The target is a maltose/galactoside acetyltransferase domain-containing protein from Nocardioidaceae, and the sequence here may be just one domain of it.

Target sequence: MLAGEPYALDRDLTTRADRAADLAATHAATPASARDTRRSLLEDLLGQVGTDVEVRGPLRVGLGEQLRLGDRVEVAGGLVVEDAAPVSVGDDVRIGHDVRLLTVTLPLDAGQRRDGWRVARPVTIGPDVWLGDGVTVLPGVTVGAGTVVGAGSVVTRDLPAGVLAVGNPAAVIRQLVAE

The site combines an exposed strand with nearby loops and helices. The starting design, a 94-residue minibinder, pairs its second strand with that target strand and lays its third helix across the adjoining surface.

Starting binder: DDFFDDFDDDDEDDEDARRRLREHDRDFRDDLRRRGFDEDEVRENLRGLRKYVAREGKDVRDAEKFYRGMVRSYMARGPGHIIRDDGTILFKPR

In silico complex, binder last:
């Protein structure tokens, strides 16, 4: 029965969201010295957690399953991830305090907006990227490998690899590697 | 053209992941049908998701988890109208 099946999925959503929120809250409350416990909580919450990952709390995610962290990722605390679309963080990425990785936006078509449609677009953070404190990455953005984003910047469009970008909107101000 | 066979099969864990990937794909198709999408819409959504996962997945284990996460998120937020091969989801929240 089609009506029963969609209803069952809706109930599962509430349970899954509550579970994710509880896991995130438990992770944030877990002592820093309890490294194995903190890692186990991340593995239960997130879609992928690479080797040697360090995430300081608090961490806020939706359901958590679409956030994937590569190897040796470091997060200073206060990370917010809207994982309505995939959010991939490459190996050796450093994320400062209070960074936001956003995937949800509104469609540009007014009719779709009036009808309640939403858009989710993935965010990709390449390997060796450094996101400074308070950086916001908007839906659909890819930050190229090795790029440094200055504190407080808002990344509204893709950034090439190997640059320093700052501002709102973030703009490239320097190449980091000479050709 | 066979999405399920595009990944290397290096050991039994890879074969298990491929089996689960097929299960996720079947479950997604059945969920779309249950929600009332017509066959063209079902096909379009499957095509978009498969292409995105094939492009972004490093291996079959990664692809399985990636596919699962996207499907669970999709089903949790209501079915999108289209899953594009760049991972964009158009959806209508409740």
């Amino acid at each position: 029965m089609l009506a029963g099946e969609p209803y069952a999925l809706d109930r599962d959503l509430t349970t899954r969201a509550d579970r994710a929120a509880d896991l995130a809250a438990t992770h944030a409350a877990t002592p820093a010295s309890a490294r194995d416990t903190r890692r186990s909580l991340l593995e239960d919450l997130l879609g992928q957690v690479g080797t040697d990952v360090e995430v300081r709390g608090p961490l806020r995610v939706g359901l958590g399953e679409q956030l994937r962290l590569g190897d040796r990722v470091e997060v200073a605390g206060g990370l917010v991830v809207e994982d309505a679309a995939p959010v991939s963080v490459g190996d050796d990425v450093r994320i400062g305090h209070d960074v936001r990785l956003l995937t949800v936006t509104l469609p540009l078509d007014a009719g779709q907006r009036r009808d309640g449609w939403r858009v989710a677009r993935p965010v990709t953070i390449g390997p060796d990227v450094w996101l400074g404190d308070g950086v916001t990455v908007l839906p659909g953005v890819t930050v190229g490998a090795g790029t440094v984003v200055g504190a407080g910047s808002v990344v509204t469009r893709d950034l090439p690899a190997g640059v320093l970008a700052v501002g709102n909107p973030a703009a490239v101000i320097r190449q980091l590697v000479a050709e | 053209d066979d999405f399920f066979d595009d990944f290397d099969d290096d050991d039994e864990d890879d074969e298990d992941a491929r089996r689960r990937l097929r299960e996720h794909d079947r479950d997604f198709r059945d969920d779309l049908r249950r929600r009332g999408f017509d066959e063209d819409e079902v096909r379009e959504n499957l095509r978009g998701l498969r292409k995105y996962v094939a492009r972004e997945g490093k291996d079959v284990r990664d692809a399985e988890k990636f596919y699962r996460g996207m499907v669970r998120s999709y089903m949790a937020r209501g079915p999108g109208h289209i899953i594009r091969d760049d991972g964009t989801i158009l959806f209508k929240p409740r």

All structures and binding effects below are computed predictions, so please don't take them as experimental results. Each mutant is built on and compared with the reference, meaning the best design so far, and swaps always refer to the binder.

## Mutant 1: F66Y/R72K/T88D

F66Y/R72K/T88D is predicted to be deleterious, so the starting design stays the reference. There, binder Phe66 rests on target Arg68 and Pro86, Arg72 forms a salt bridge with target Glu65 while lying against target Arg16, and Thr88 meets target Arg121. The mutant cannot be placed reliably on the target, so its contacts are unknown and no single swap can be blamed.

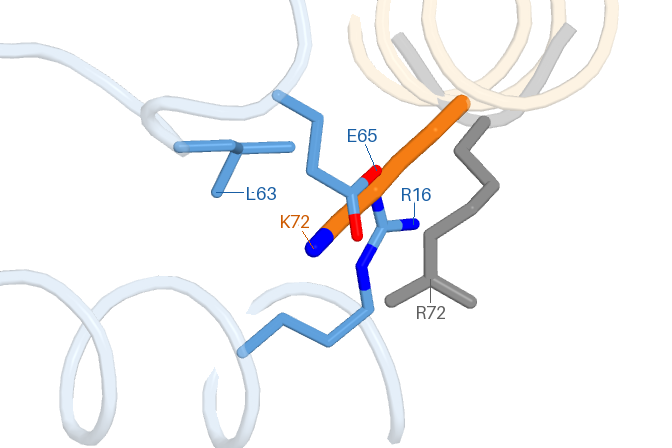
R72K overlaid on the reference pose near target Arg16, Leu63 and Glu65, with the old side chain gray, the new one orange and target residues blue. Only one of the repeated predictions is pictured each time, with dashes for its possible hydrogen bonds; the text goes by what most predictions agree on, which may be fewer bonds.

## Mutant 2: F66M

The predicted effect of F66M is positive, and this becomes the reference. In the binder's third helix, the ring that leaned on target Arg68 and Pro86 gives way to a methionine that only grazes Arg68. Binder Arg94 also loses its salt bridge to target Asp10. A flexible side chain may fit here more easily than a ring, but the contacts do not explain the gain.

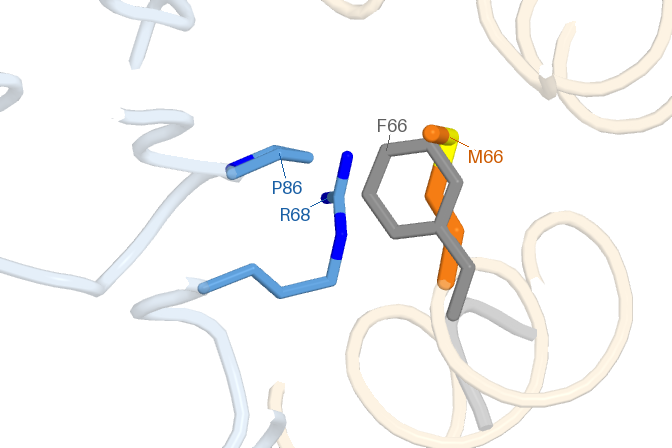
F66M beside target Arg68 and Pro86.

## Mutant 3: G78F

G78F is predicted to be harmful and is dropped. Binder Gly78 sits in a loop with no lasting target contact, and the phenylalanine merely brushes target Ala84. Binder Arg94 regains its salt bridge to target Asp10, so that pair is a poor guide to the outcome. Possibly the ring buries too little surface to repay the loss of glycine's backbone freedom.

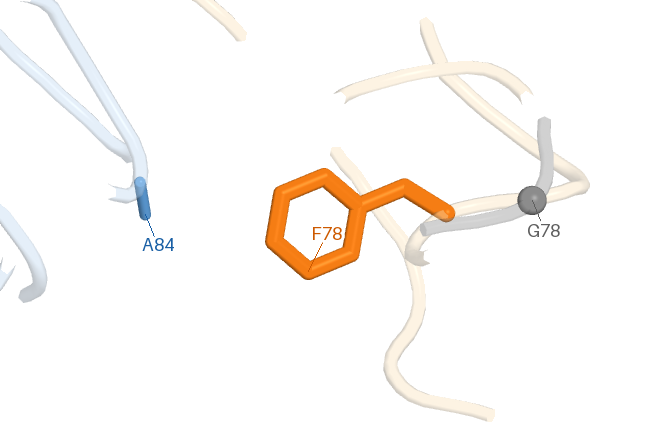
G78F with target Ala84.

## Mutant 4: E56Q/G78F/G80R

Together, E56Q/G78F/G80R are predicted to be strongly beneficial, and all three enter the reference. Gly80, in the binder's first strand, hardly reaches target Trp117, whereas Arg80 lies against it. Binder Gln56, in the second helix, and Phe78 pick up light contacts with target Thr124 and Ala84, respectively. Elsewhere, binder Arg77 and Arg94 gain salt bridges to target Asp83 and Asp10.

Arginine's flat, charged end suits a tryptophan ring, making Arg80 a tempting explanation. Since G78F alone is unfavorable, the gain probably needs at least one of its companions, but neither is tested alone.

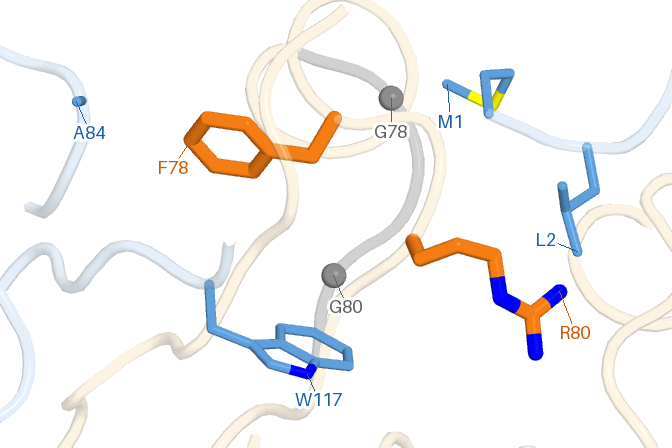
G80R and G78F with target Met1, Leu2, Ala84 and Trp117.

## Mutant 5: Y52M

For Y52M, the predicted effect is negative, and the tyrosine stays. From the binder's second helix, Tyr52 covers target Pro86 and Pro122, while methionine reaches only Pro86. Aromatic rings stack well on prolines, so losing that span is a plausible cost. Other contacts shift too, including loss of the salt bridge from binder Arg94 to target Asp10.

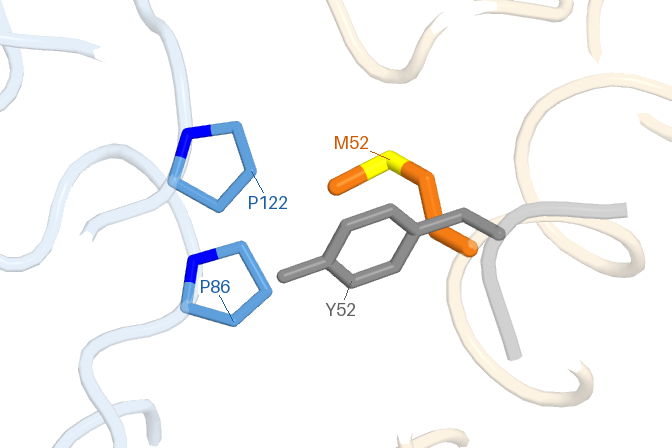
Y52M next to target Pro86 and Pro122.

## Mutant 6: K58Y/A76R/R80M

K58Y/A76R/R80M is predicted to be severely deleterious and is discarded. In the reference, binder Lys58 skims target Asp91, Ala76 sits lightly against a target patch including Asp12, Arg16 and Leu63, and Arg80 rests on target Trp117. No trustworthy arrangement emerges for the mutant complex. Crowding at binder position 76 or loss of the arginine-tryptophan pairing could contribute, though both are guesses.

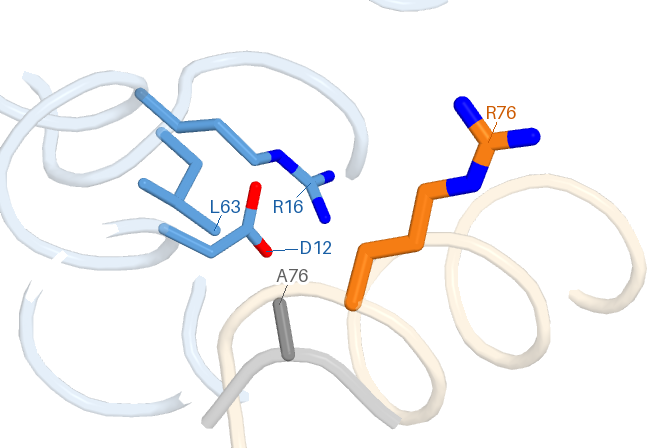
A76R overlaid on the reference pose, with target Asp12, Arg16 and Leu63.

## Mutant 7: P79K

P79K is predicted to be helpful and is carried forward. Neither proline nor lysine makes a steady target contact from this spot at the start of the binder's first strand, so the contacts offer no explanation. Removing proline's backbone constraint might let the strand and neighboring Arg80 settle more comfortably.

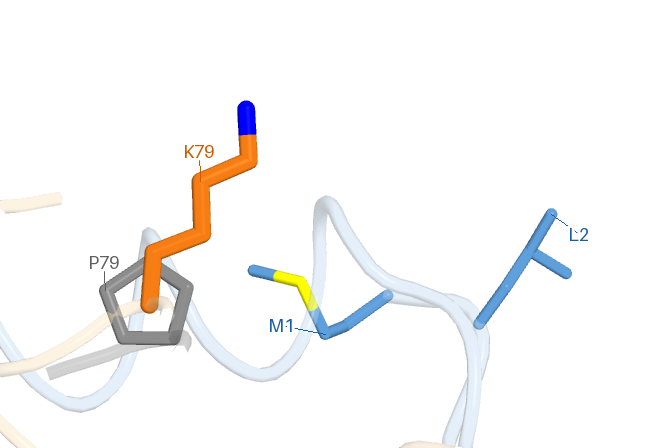
P79K with target Met1 and Leu2.

## Mutant 8: D86L

D86L has a negative predicted effect, leaving the reference unchanged. Both side chains only graze target Pro122 from a binder loop. The design slips even though binder Phe78 and Phe91 gain packing against target Ala84 and Val104, respectively. A greasy side chain with little to bury against may be a poor match for this loop.

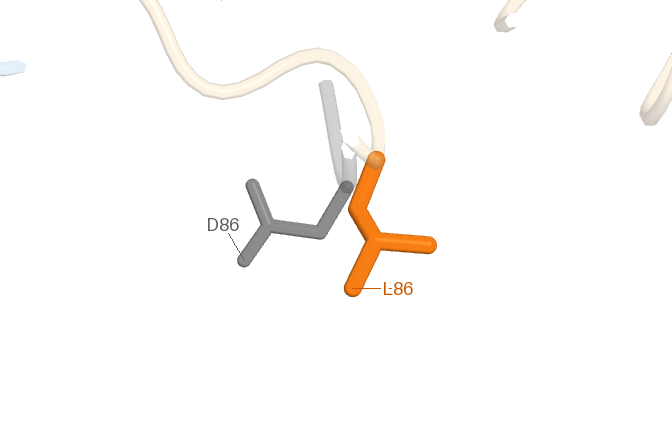
D86L, with no target residue near enough to draw.

## Mutant 9: D31Y/D62K/F78P

The combination D31Y/D62K/F78P is predicted to be very harmful and is not kept. Asp62, in the binder's third helix, forms a salt bridge with target Arg68. Lysine loses that contact and carries the same charge as the arginine, making it a natural suspect.

However, binder Pro78 also trades a faint contact with target Ala84 for one with Leu13, and binder Arg77 loses its bridge to target Asp83. Binder position 31 stays off the interface either way. The damage cannot be assigned to one swap.

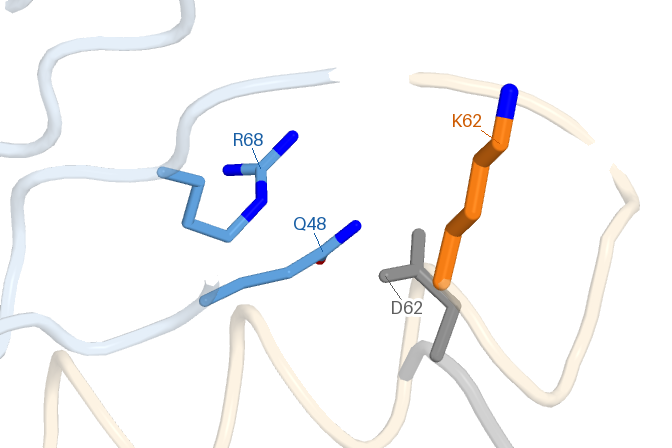
D62K with target Gln48 and Arg68.

## Mutant 10: I89L

I89L is predicted to be deleterious, so isoleucine remains. In the binder's second strand, both residues contact target Ala120 and share a backbone hydrogen bond with it, but only isoleucine also packs against target Ala85. Binder Ser73 loses its hydrogen bond to target Gln66 as well. Isoleucine's branching near the backbone generally favors strands and probably fits this space better.

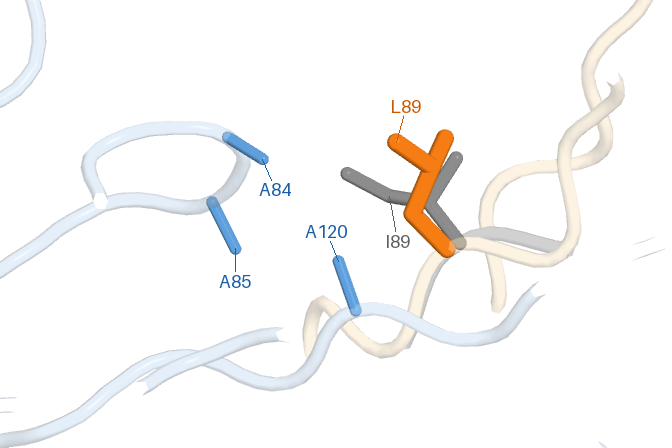
I89L among target Ala84, Ala85 and Ala120.

## Mutant 11: S73F/R77Y/L90I

With S73F/R77Y/L90I, the predicted effect is strongly negative, and the reference stands. Binder Phe73 spreads over target Leu63, Gln66 and Ala84 but cannot make serine's hydrogen bond to Gln66. Binder Tyr77 keeps contact with target Leu63 while giving up Ala84 and the Asp83 salt bridge. Binder Ile90 retains target Trp117 but loses Gln112. Aromatic bulk seems a poor substitute for the third helix's polar pairings, although the swaps are not separated.

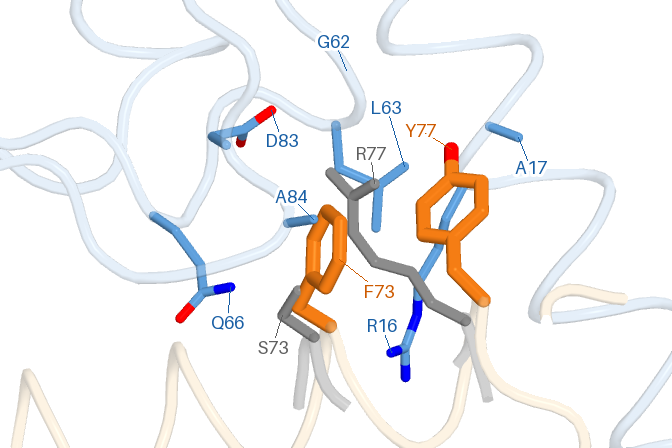
S73F and R77Y with target residues including Leu63, Gln66, Asp83 and Ala84.

## Mutant 12: Y52W/Y74Q/R94I

Y52W/Y74Q/R94I is predicted to be highly deleterious and is set aside. Binder Trp52 still covers target Pro86 and Pro122. Binder Gln74, in the third helix, loses tyrosine's light contacts with target Gln66 and Ala84 through Pro86. At the binder's tail, Ile94 stays against target Leu13 but cannot form arginine's salt bridge with target Asp10. Either loss could matter, as could tryptophan's extra size.

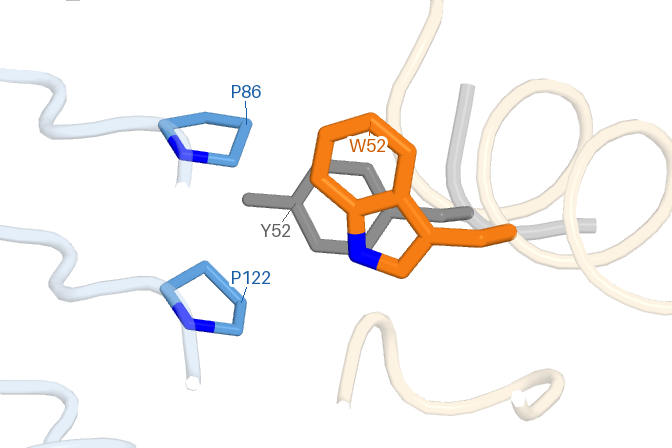
Y52W beside target Pro86 and Pro122.

## Mutant 13: Y52V/Y74Q/K92F

For Y52V/Y74Q/K92F, a large negative effect is predicted, and none of the swaps is retained. Binder Val52 reaches target Pro86 but no longer Pro122, and Gln74 again has no steady partner. Binder Phe92 lies across target Asp115, Gly116 and Trp117, but lysine's hydrogen bond to the Asp115 backbone is gone.

This mutant and the previous one share Y74Q, hinting that binder Tyr74 matters more than its faint contacts suggest, perhaps by supporting the fold. Neither isolates it.

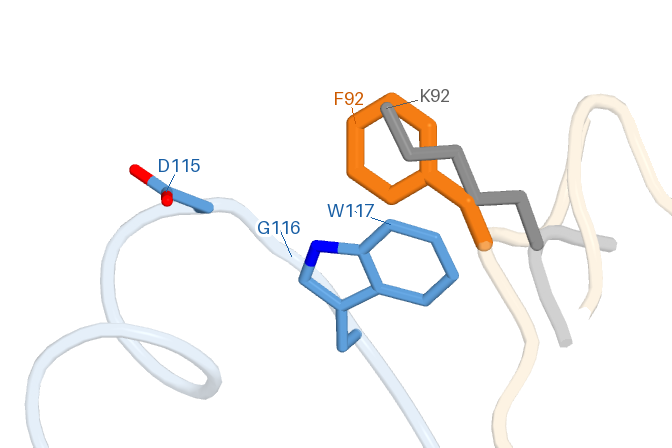
K92F with target Asp115, Gly116 and Trp117.

## Mutant 14: R77A

R77A is predicted to be harmful, so the arginine is kept. Binder Arg77 lies along target Leu63 and Ala84 and pairs its charge with target Asp83, while alanine holds none of these contacts. This single swap supports a role for the long, charged side chain, though it cannot separate packing from charge.

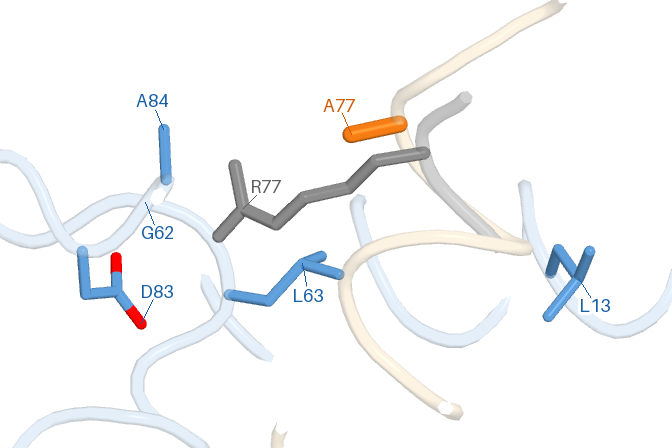
R77A with target Leu13, Gly62, Leu63, Asp83 and Ala84.

## Mutant 15: D86S

D86S is predicted to be neutral, and the reference keeps Asp86. Serine, like aspartate, only brushes target Pro122. Taken with D86L, this suggests that the binder loop can do without the negative charge but prefers a small polar residue to leucine.

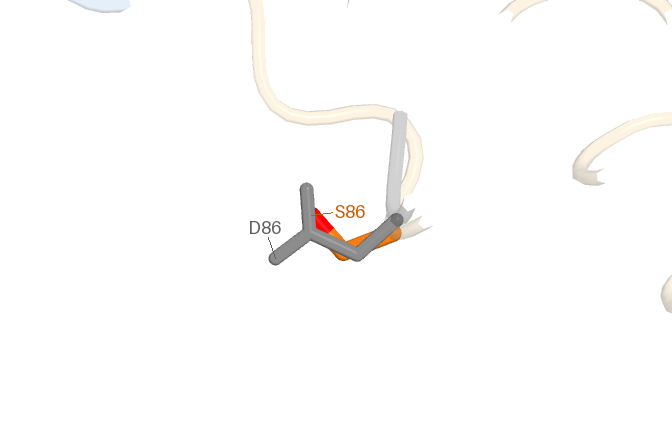
D86S, with no target residue within drawing range.

## The final design and what the predictions favor

The best design overall is mutant 7, which carries E56Q/F66M/G78F/P79K/G80R. It is predicted to be far better than the start, and its interface is modelled with confidence.

Final binder: DDFFDDFDDDDEDDEDARRRLREHDRDFRDDLRRRGFDEDEVRENLRGLRKYVARQGKDVRDAEKMYRGMVRSYMARFKRHIIRDDGTILFKPR

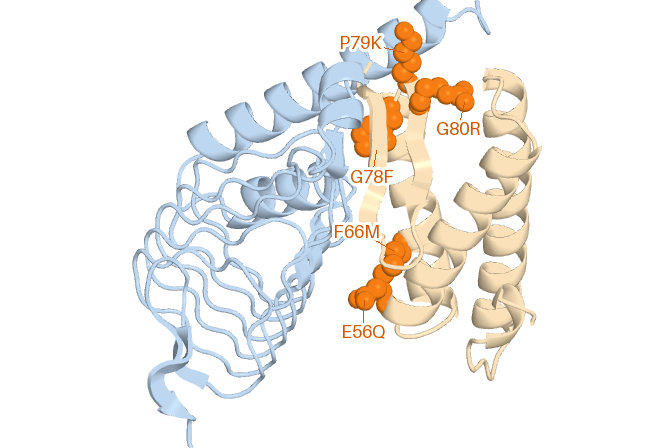
The whole final complex, with the target pale blue, the binder pale orange and side chains that differ from the start as orange spheres.

The predictions favor a binder strand that pairs through the backbones of Ile89 and Phe91 with target Ala120 and Arg118, with isoleucine preferred to leucine at 89. Binder Arg80, Leu90 and Lys92 gather around target Trp117, although their individual contributions are untested.

On the binder's helices, single swaps support Tyr52 spanning the two target prolines, methionine over phenylalanine at 66, and Arg77 reaching target Asp83. Combined swaps more tentatively support an acid at 62 for target Arg68, a small hydrogen-bonding residue at 73 for target Gln66, and tyrosine at 74. At the binder's margins, lysine is favored over proline at 79, and aspartate or serine over leucine at 86.

The predictions argue against shortening Tyr52 or Arg77 and, less certainly, against reversing the charge at binder position 62 or trading matched polar contacts for hydrophobic bulk.